# Mutating a nanobody against a VRR-NUC domain-containing protein

Our target is a VRR-NUC domain-containing protein: MLENKFQANLIKELKARFPGCIVMKNDPTYIQGIPDLLVLHKDKWASLECKKSANAKKQPNQEYYVDRMNQMSFSRFICPENKEEVLDELQQSFEP

Our starting nanobody, numbered sequentially along its chain, is: EVQLVESGGGLVQPGGSLTLSCAASGFTSNYDRRAWYRQAPGKKRELVAGITASGKTEYDDSVKGRFTISRDNAKNSVYLQMNSLRAEDTAVYYCARRNPSSPDPNDYVWGQGTLVTVSS

Predicted complex (target, then binder):
């Protein structure tokens, strides 16, 4: 599956799971390595870095930002292979 | 860097009980799946029990009804209550979590392990 198609389908799924959430695409040219998506839901937020597969190459700056943003709130690499587990984790973060 | 530290292992007689603990340090998220694995000498490391972020549990068939996994999110800790222990439960027990910085569902962060010996 192409990474852009995975991302588009994920955005649709996020909106269905978290009615009223805002999903923003981050600008990679301003902060290199920033996760692709910022998800705002009620008083909570998360960032997600989309990959086409579990084996897709990670850039060093991407790992840094996913780790840092996960310490602040919730952040994950997400791909077709781990999507359901990540969404389960996100559900618990957003609606404990 | 997240570190996982197991404790509670030891020598116990058949039919006895132990509680294993796994504390995570350097990480404050309570939304990851946690698991216990074990490895006996000469064998592959195998899943014993897992617990999802939502509290859903799974167990290897060999331990169902005897072992219980639980989590305490306030302490960032996971436990394995082991009852009715048998000699075949002798192994090094490892707690594990998926690496949150990896999309690979098989990329784990491991503790150093705690030895459980079930012997007369």
């Amino acid at each position: 599956m192409l990474e852009n198609k995975f991302q588009a389908n994920l955005i649709k799924e996020l909106k269905a799971r978290f009615p009223g959430c805002i999903v923003m695409k981050n600008d990679p040219t301003y902060i290199q390595g920033i996760p692709d998506l910022l998800v705002l839901h009620k008083d909570k937020w998360a960032s997600l870095e989309c990959k086409k597969s579990a084996n897709a190459k990670k850039q060093p700056n991407q790992e840094y930002y996913v780790d840092r943003m996960n310490q602040m709130s919730f952040s994950r690499f997400i791909c077709p292979e781990n999507k359901e587990e990540v969404l389960d984790e996100l559900q618990q973060s957003f609606e404990p | 860097e997240v570190q996982l530290v197991e404790s509670g292992g030891g020598l116990v007689q058949p039919g006895g009980s132990l509680t294993l603990s796994c504390a995570a340090s350097g990480f404050t998220s309570n939304y990851d799946r946690r698991a216990w694995y074990r490895q006996a000498p000469g064998k592959k490391r195998e899943l014993v029990a897992g617990i999802t972020a939502s509290g859903k549990t799974e167990y290897d068939d060999s331990v169902k009804g005897r072992f219980t996994i639980s989590r305490d999110n306030a302490k960032n800790s996971v436990y394995l209550q082991m009852n009715s222990l048998r000699a075949e439960d002798t192994a090094v027990y490892y707690c594990a979590r998926r690496n949150p910085s990896s999309p690979d569902p098989n990329d784990y962060v491991w503790g150093q392990g705690t030895l459980v010996t079930v012997s007369s």

Everything we say about structure and binding comes from computation, and none of it has been measured.

## Trial 1: R33N

We begin in the binder's CDR1, trading Arg33 for a shorter, neutral asparagine. The starting design is our incumbent, the best so far, but it cannot be placed reliably on the target, so we do not know what Arg33 touches. Computed binding goes down. The mutant's placement is also uncertain, and we keep the arginine.

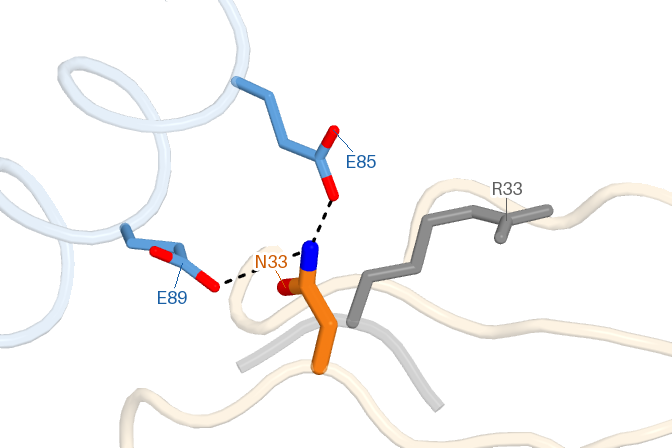
R33N near target Glu85 and Glu89, with the old side chain in gray, the new one in orange and target residues in blue. Dashes in these pictures mark polar contacts in a single prediction; the text counts only contacts that most of the models share.

## Trial 2: R98Q

Now take binder Arg98 in CDR3, whose partners are likewise unknown, and make it glutamine. Predicted affinity is lower, and the incumbent stays. Losing a positive charge may be the cost, though we have no dependable contacts to check that against.

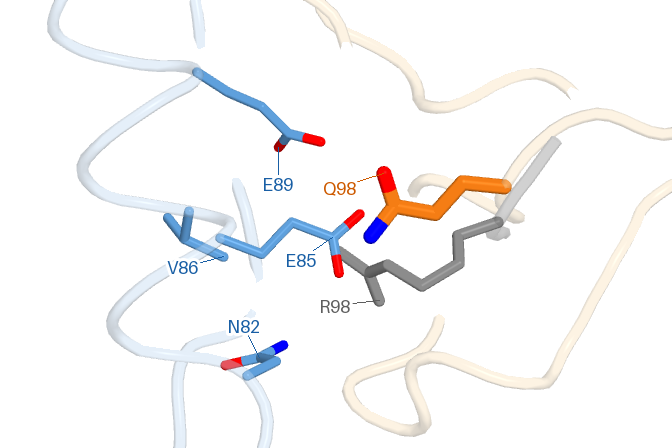
R98Q beside target Asn82, Glu85, Val86 and Glu89.

## Trial 3: R98E+D104S

Suppose we reverse that charge and also replace Asp104, another CDR3 residue with no established partner, with serine. The pair is expected to reduce affinity, so we drop it. No clear binding mode emerges, and we cannot divide the effect between the mutations.

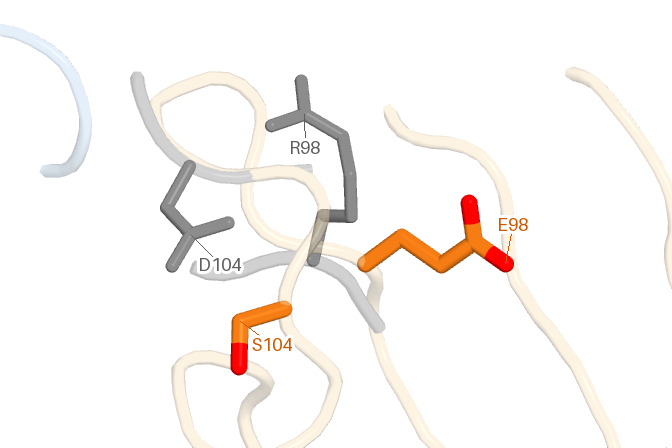
R98E+D104S, with the old binder overlaid on the new pose.

## Trial 4: S101Y

Here the small Ser101 of CDR3, its contacts undetermined, becomes a bulky aromatic tyrosine. Computed binding goes down, and serine stays. The modelled complex is too uncertain to tell us why.

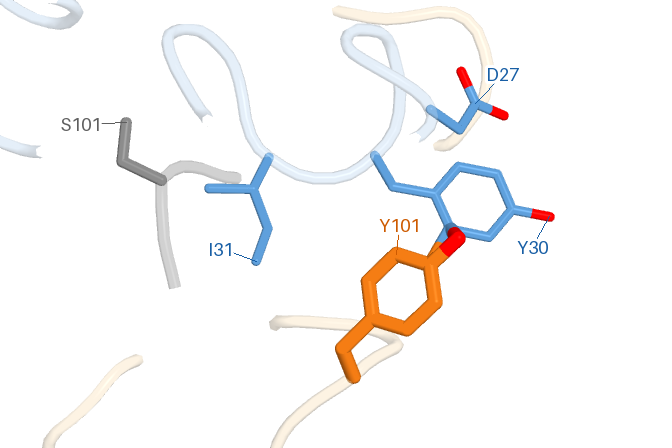
S101Y near target Asp27, Tyr30 and Ile31, with the old binder overlaid on the new pose.

## Trial 5: A53N+P103K

This trial puts an amide at Ala53 in CDR2 and a flexible, charged lysine at Pro103 in CDR3. Neither original residue has contacts we can trust. Predicted affinity is lower, so neither mutation is kept. The binder's position remains unresolved, and so does the cause.

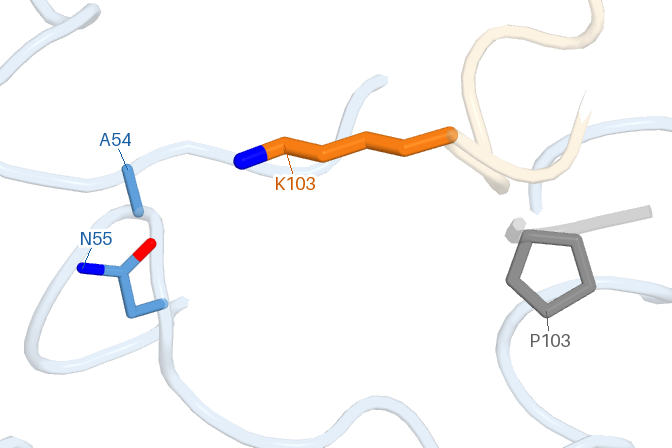
P103K near target Ala54 and Asn55, with the old binder overlaid on the new pose.

## Trial 6: R33H+S54N

We return to binder Arg33, trying histidine along with asparagine for Ser54 in CDR2, still without known partners for either. Computed binding goes down, and the incumbent holds. There is again no reliable placement. Both trials that remove Arg33 lose ground, hinting that arginine is useful there, although S54N could contribute.

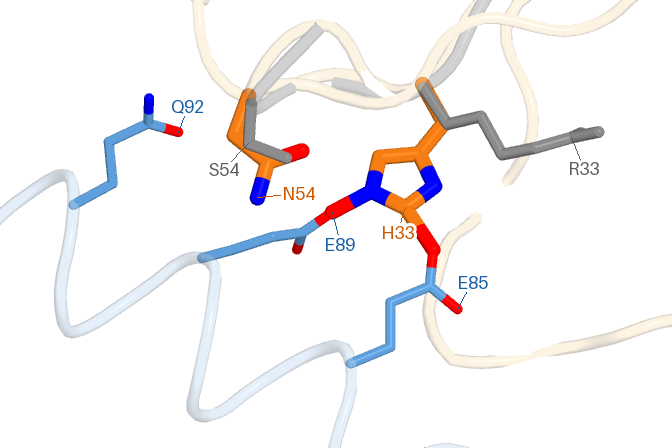
R33H+S54N near target Glu85, Glu89 and Gln92, with the old binder overlaid on the new pose.

## Trial 7: Y31S+T52N

Next, Tyr31 in CDR1 gives up its ring and Thr52 in CDR2 becomes asparagine. What they touch in the incumbent is unclear. These mutations are expected to reduce affinity, and we leave them behind. Lost aromatic surface is one possible reason, but we have no trustworthy interface to confirm it.

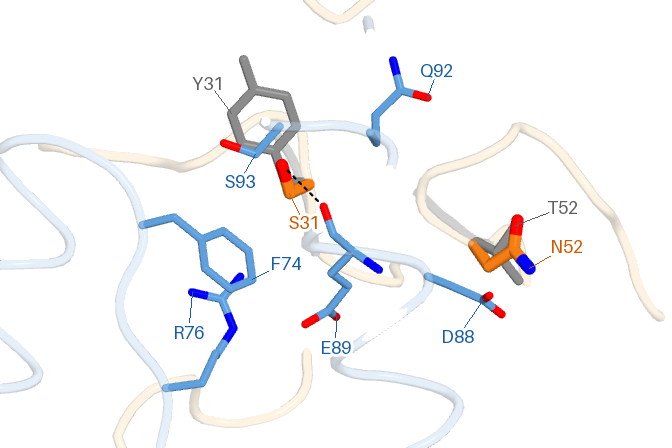
Y31S+T52N with target residues including Arg76, Glu89, Gln92 and Ser93.

## Trial 8: P100T

Consider Pro100 in CDR3, also without assigned contacts, changed to threonine. Predicted affinity is higher, and this becomes our incumbent. We can now read an interface, in which binder Thr100 rests against Arg76 on a target strand. Proline restricts the backbone and lacks an amide hydrogen, so replacing it may let the loop take a shape that fits the target.

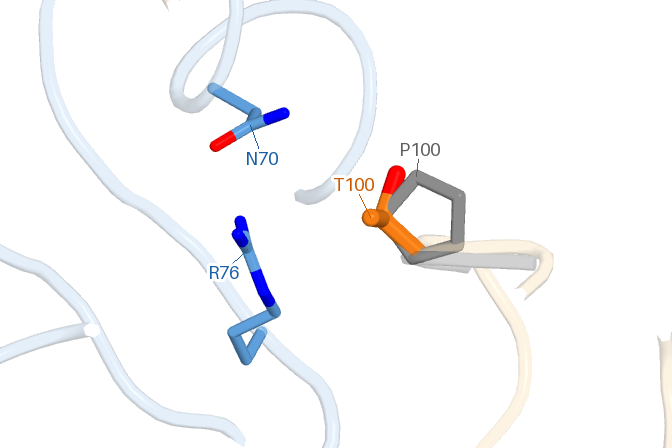
P100T beside target Asn70 and Arg76.

## Trial 9: F27H

Phe27 in CDR1 lies against Gln71 on a target helix. What happens with histidine? Computed binding is essentially unchanged, so we keep phenylalanine. His27 still meets target Gln71, while binder Ser101 loses its hydrogen bond to target Asp67. Either flat ring seems able to provide the packing at position 27.

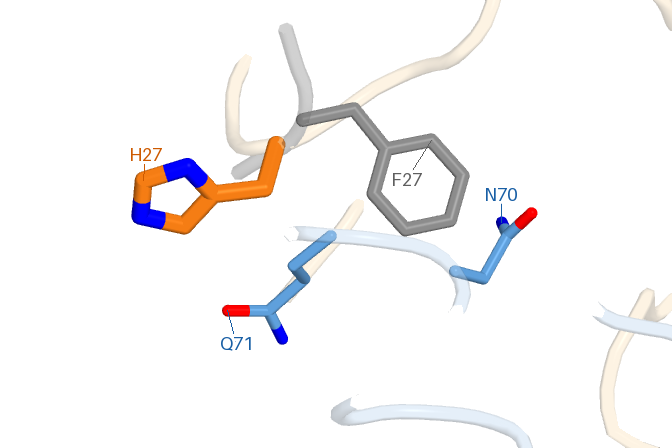
F27H beside target Asn70 and Gln71.

## Trial 10: T100D+P103I

Binder Thr100, against target Arg76, becomes aspartate, and binder Pro103 becomes isoleucine. That proline nestles against target Ala54, Phe77 and Cys79, with a hydrogen bond from its backbone to target Asn82. Computed binding goes down sharply, and we discard the pair. The binder no longer has a well-defined position. An acid near arginine looks attractive on paper, but either mutation could disturb the loop's fit, and we cannot separate them.

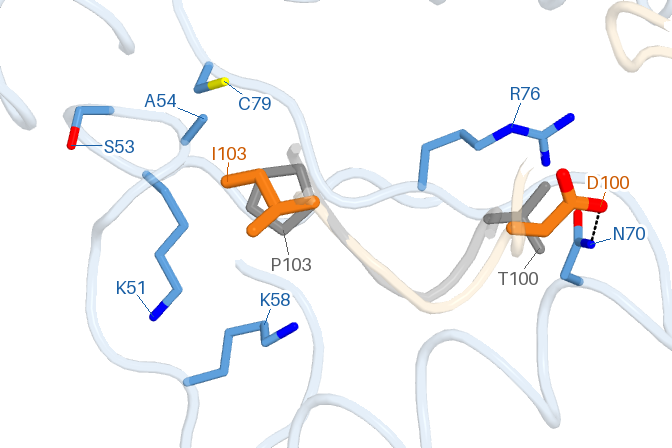
T100D+P103I with target residues including Ala54, Asn70, Arg76 and Cys79.

## Trial 11: P103H

Now we change binder Pro103 alone, offering histidine to the same largely nonpolar patch of target Ala54, Phe77 and Cys79. Predicted affinity is lower, and proline stays. The placement becomes uncertain, so we can only suggest that histidine gives up proline's compact fit without finding compensating contacts.

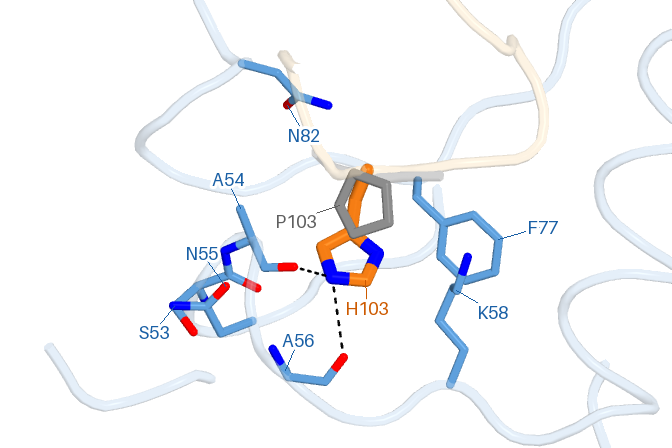
P103H with target residues including Ala54, Lys58, Phe77 and Asn82.

## Trial 12: D104G

Next door, binder Asp104 only grazes target Ala54, and we replace it with glycine. This is expected to reduce affinity greatly, so we retain aspartate. The mutant has no reliable binding mode, which such a faint contact does not explain. Perhaps glycine makes CDR3 too flexible to hold its binding shape.

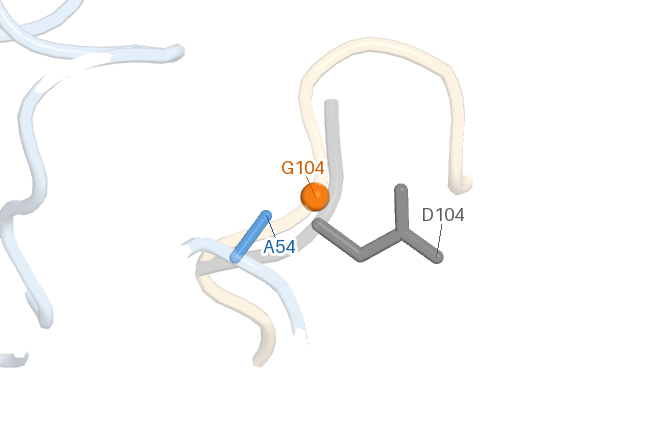
D104G beside target Ala54.

## Trial 13: P103Y

Back at binder Pro103, with its packing against target Ala54, Phe77 and Cys79 and its backbone bond to Asn82, we try tyrosine. Predicted affinity is about level, and the incumbent stays.

The contacts, however, rearrange. Tyr103 lies against target Lys51, Ala56, Lys58, Glu63 and Phe77, hydrogen bonds to the Ala56 backbone, and bonds through its own backbone to Glu63. Binder Tyr31 gains a backbone hydrogen bond to target Arg76. Binder Ser101 gains packing against target Asp67 but loses its backbone bond to Lys58, and binder Pro105 leaves target Glu81. Gains and losses appear to cancel, so proline is not the only workable residue here.

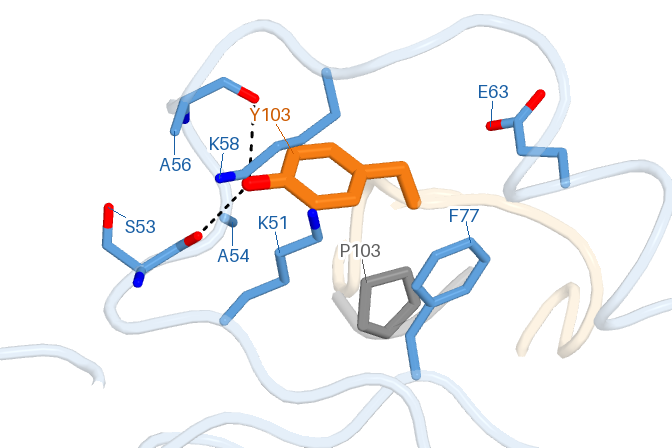
P103Y near target Lys51, Ala56, Lys58, Glu63 and Phe77, with the old binder overlaid on the new pose.

## Trial 14: D32A

In CDR1, Asp32 makes only glancing contact with target Arg76 and Glu89. We trim it to alanine. Computed binding goes up, and D32A joins P100T in the incumbent. Ala32 brushes the same residues just as lightly, so no new contact accounts for the gain. Removing a negative charge near target Glu89 may ease repulsion, or lower the cost of shedding water.

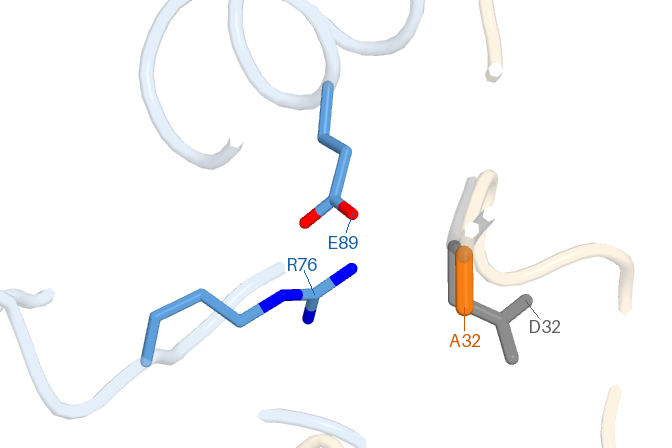
D32A beside target Arg76 and Glu89.

## Trial 15: R98A

We revisit binder Arg98, this time with alanine. The arginine lies along target Glu85 and forms salt bridges with Glu85 and Glu89, but it also sits near the target's positive Arg76. Predicted affinity is far lower, so we keep arginine. The mutant cannot be placed with confidence. The salt bridges probably outweigh the nearby repulsion, which fits the earlier losses with glutamine and, in a pair, glutamate.

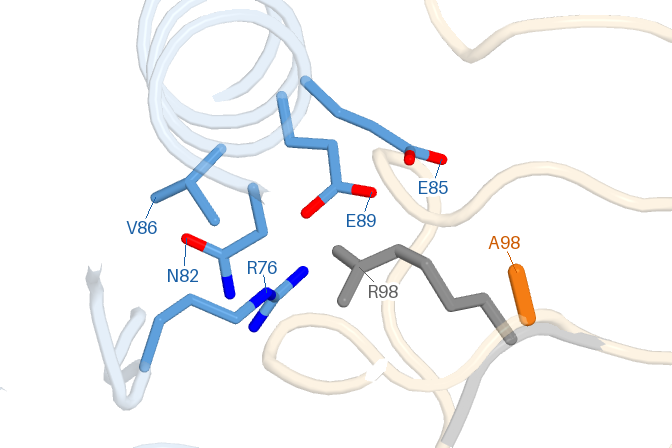
R98A overlaid on the earlier design's pose, near target Arg76, Glu85 and Glu89.

## Trial 16: S29G+Y108L

Neither Ser29 in CDR1 nor Tyr108 in CDR3 touches the target consistently. We make them glycine and leucine. Together they are expected to enhance affinity, and both enter the incumbent. The new residues make no lasting contact either, but binder Arg33 gains a salt bridge to target Glu85. The benefit may come indirectly through loop positioning, and we cannot credit either mutation alone.

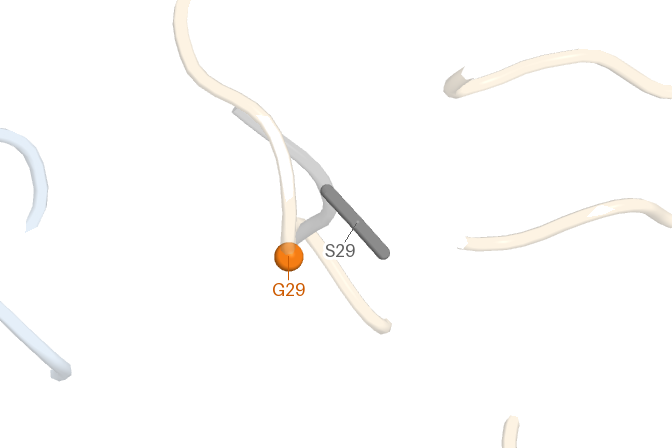
The S29G mutation in the binder.

## Trial 17: N99S+D107K

In CDR3, Asn99 shrinks to serine and Asp107 reverses its charge to become lysine. Neither starts with a persistent target contact. Computed binding goes up, and we carry both forward. Ser99 still has no regular partner, and Lys107 sits near target Lys58, a like-charge pairing that hardly explains a gain. Binder Thr100, however, acquires a hydrogen bond to target Asn70, so the pair may help by adjusting the loop.

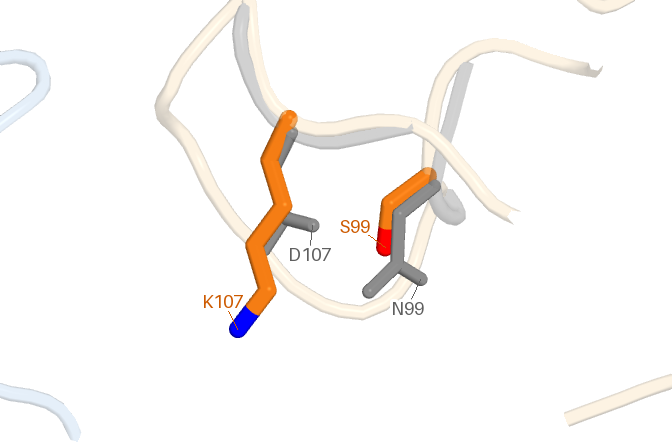
The N99S+D107K mutations in the binder.

## S29G+D32A+N99S+P100T+D107K+Y108L together

This incumbent is our best design overall. Its predicted affinity is far higher than that of the starting nanobody, and its interface is modelled with confidence.

Its sequence is: EVQLVESGGGLVQPGGSLTLSCAASGFTGNYARRAWYRQAPGKKRELVAGITASGKTEYDDSVKGRFTISRDNAKNSVYLQMNSLRAEDTAVYYCARRSTSSPDPNKLVWGQGTLVTVSS

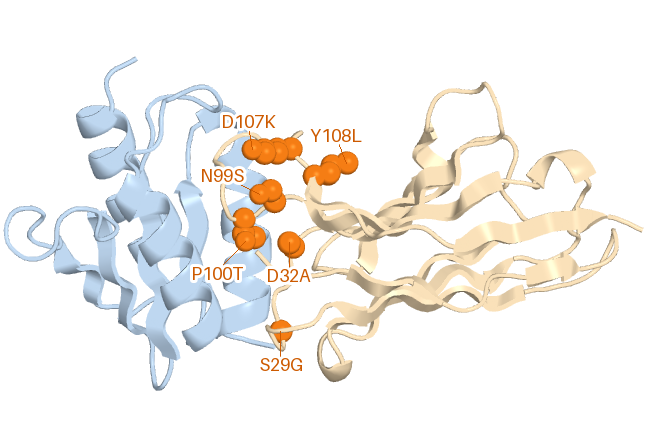
The final complex, with the target in pale blue, the binder in pale orange and the side chains changed from the start as orange spheres.

## What this target wants from a binder

The predictions favor positive side chains facing the target's acidic helix: binder Arg98 bridging to Glu85 and Glu89, and binder Arg33 to Glu85. Along that helix, the binder's aromatic Tyr31 covers target Glu89, Gln92 and Ser93, while its small Ala53 meets Glu89 and Gln92. Binder Phe27 lies against target Asn70 and Gln71, and a histidine ring does about as well at that position.

In CDR3, they favor small hydroxyl-bearing residues at 100 and 101. Thr100 touches target Arg76 and hydrogen bonds to Asn70, while Ser101 bonds to target Asp67 and, through its backbone, Lys58. Binder Pro103 fits the patch around target Ala54, Phe77 and Cys79, with tyrosine a comparable alternative, and binder Pro105 rests on target Glu81. At the binder's margins, the predictions prefer alanine to aspartate at 32, and they favor S29G+Y108L and N99S+D107K as pairs.

They argue against removing binder Arg33 or Arg98, and against histidine at 103, glycine at 104 and the T100D+P103I combination. Tyrosine at 101 is also disfavored, at least in the starting design. And remember that a residue with little target contact can still matter: changing such residues moves computed binding in both directions, possibly by shaping the loops that carry the interface.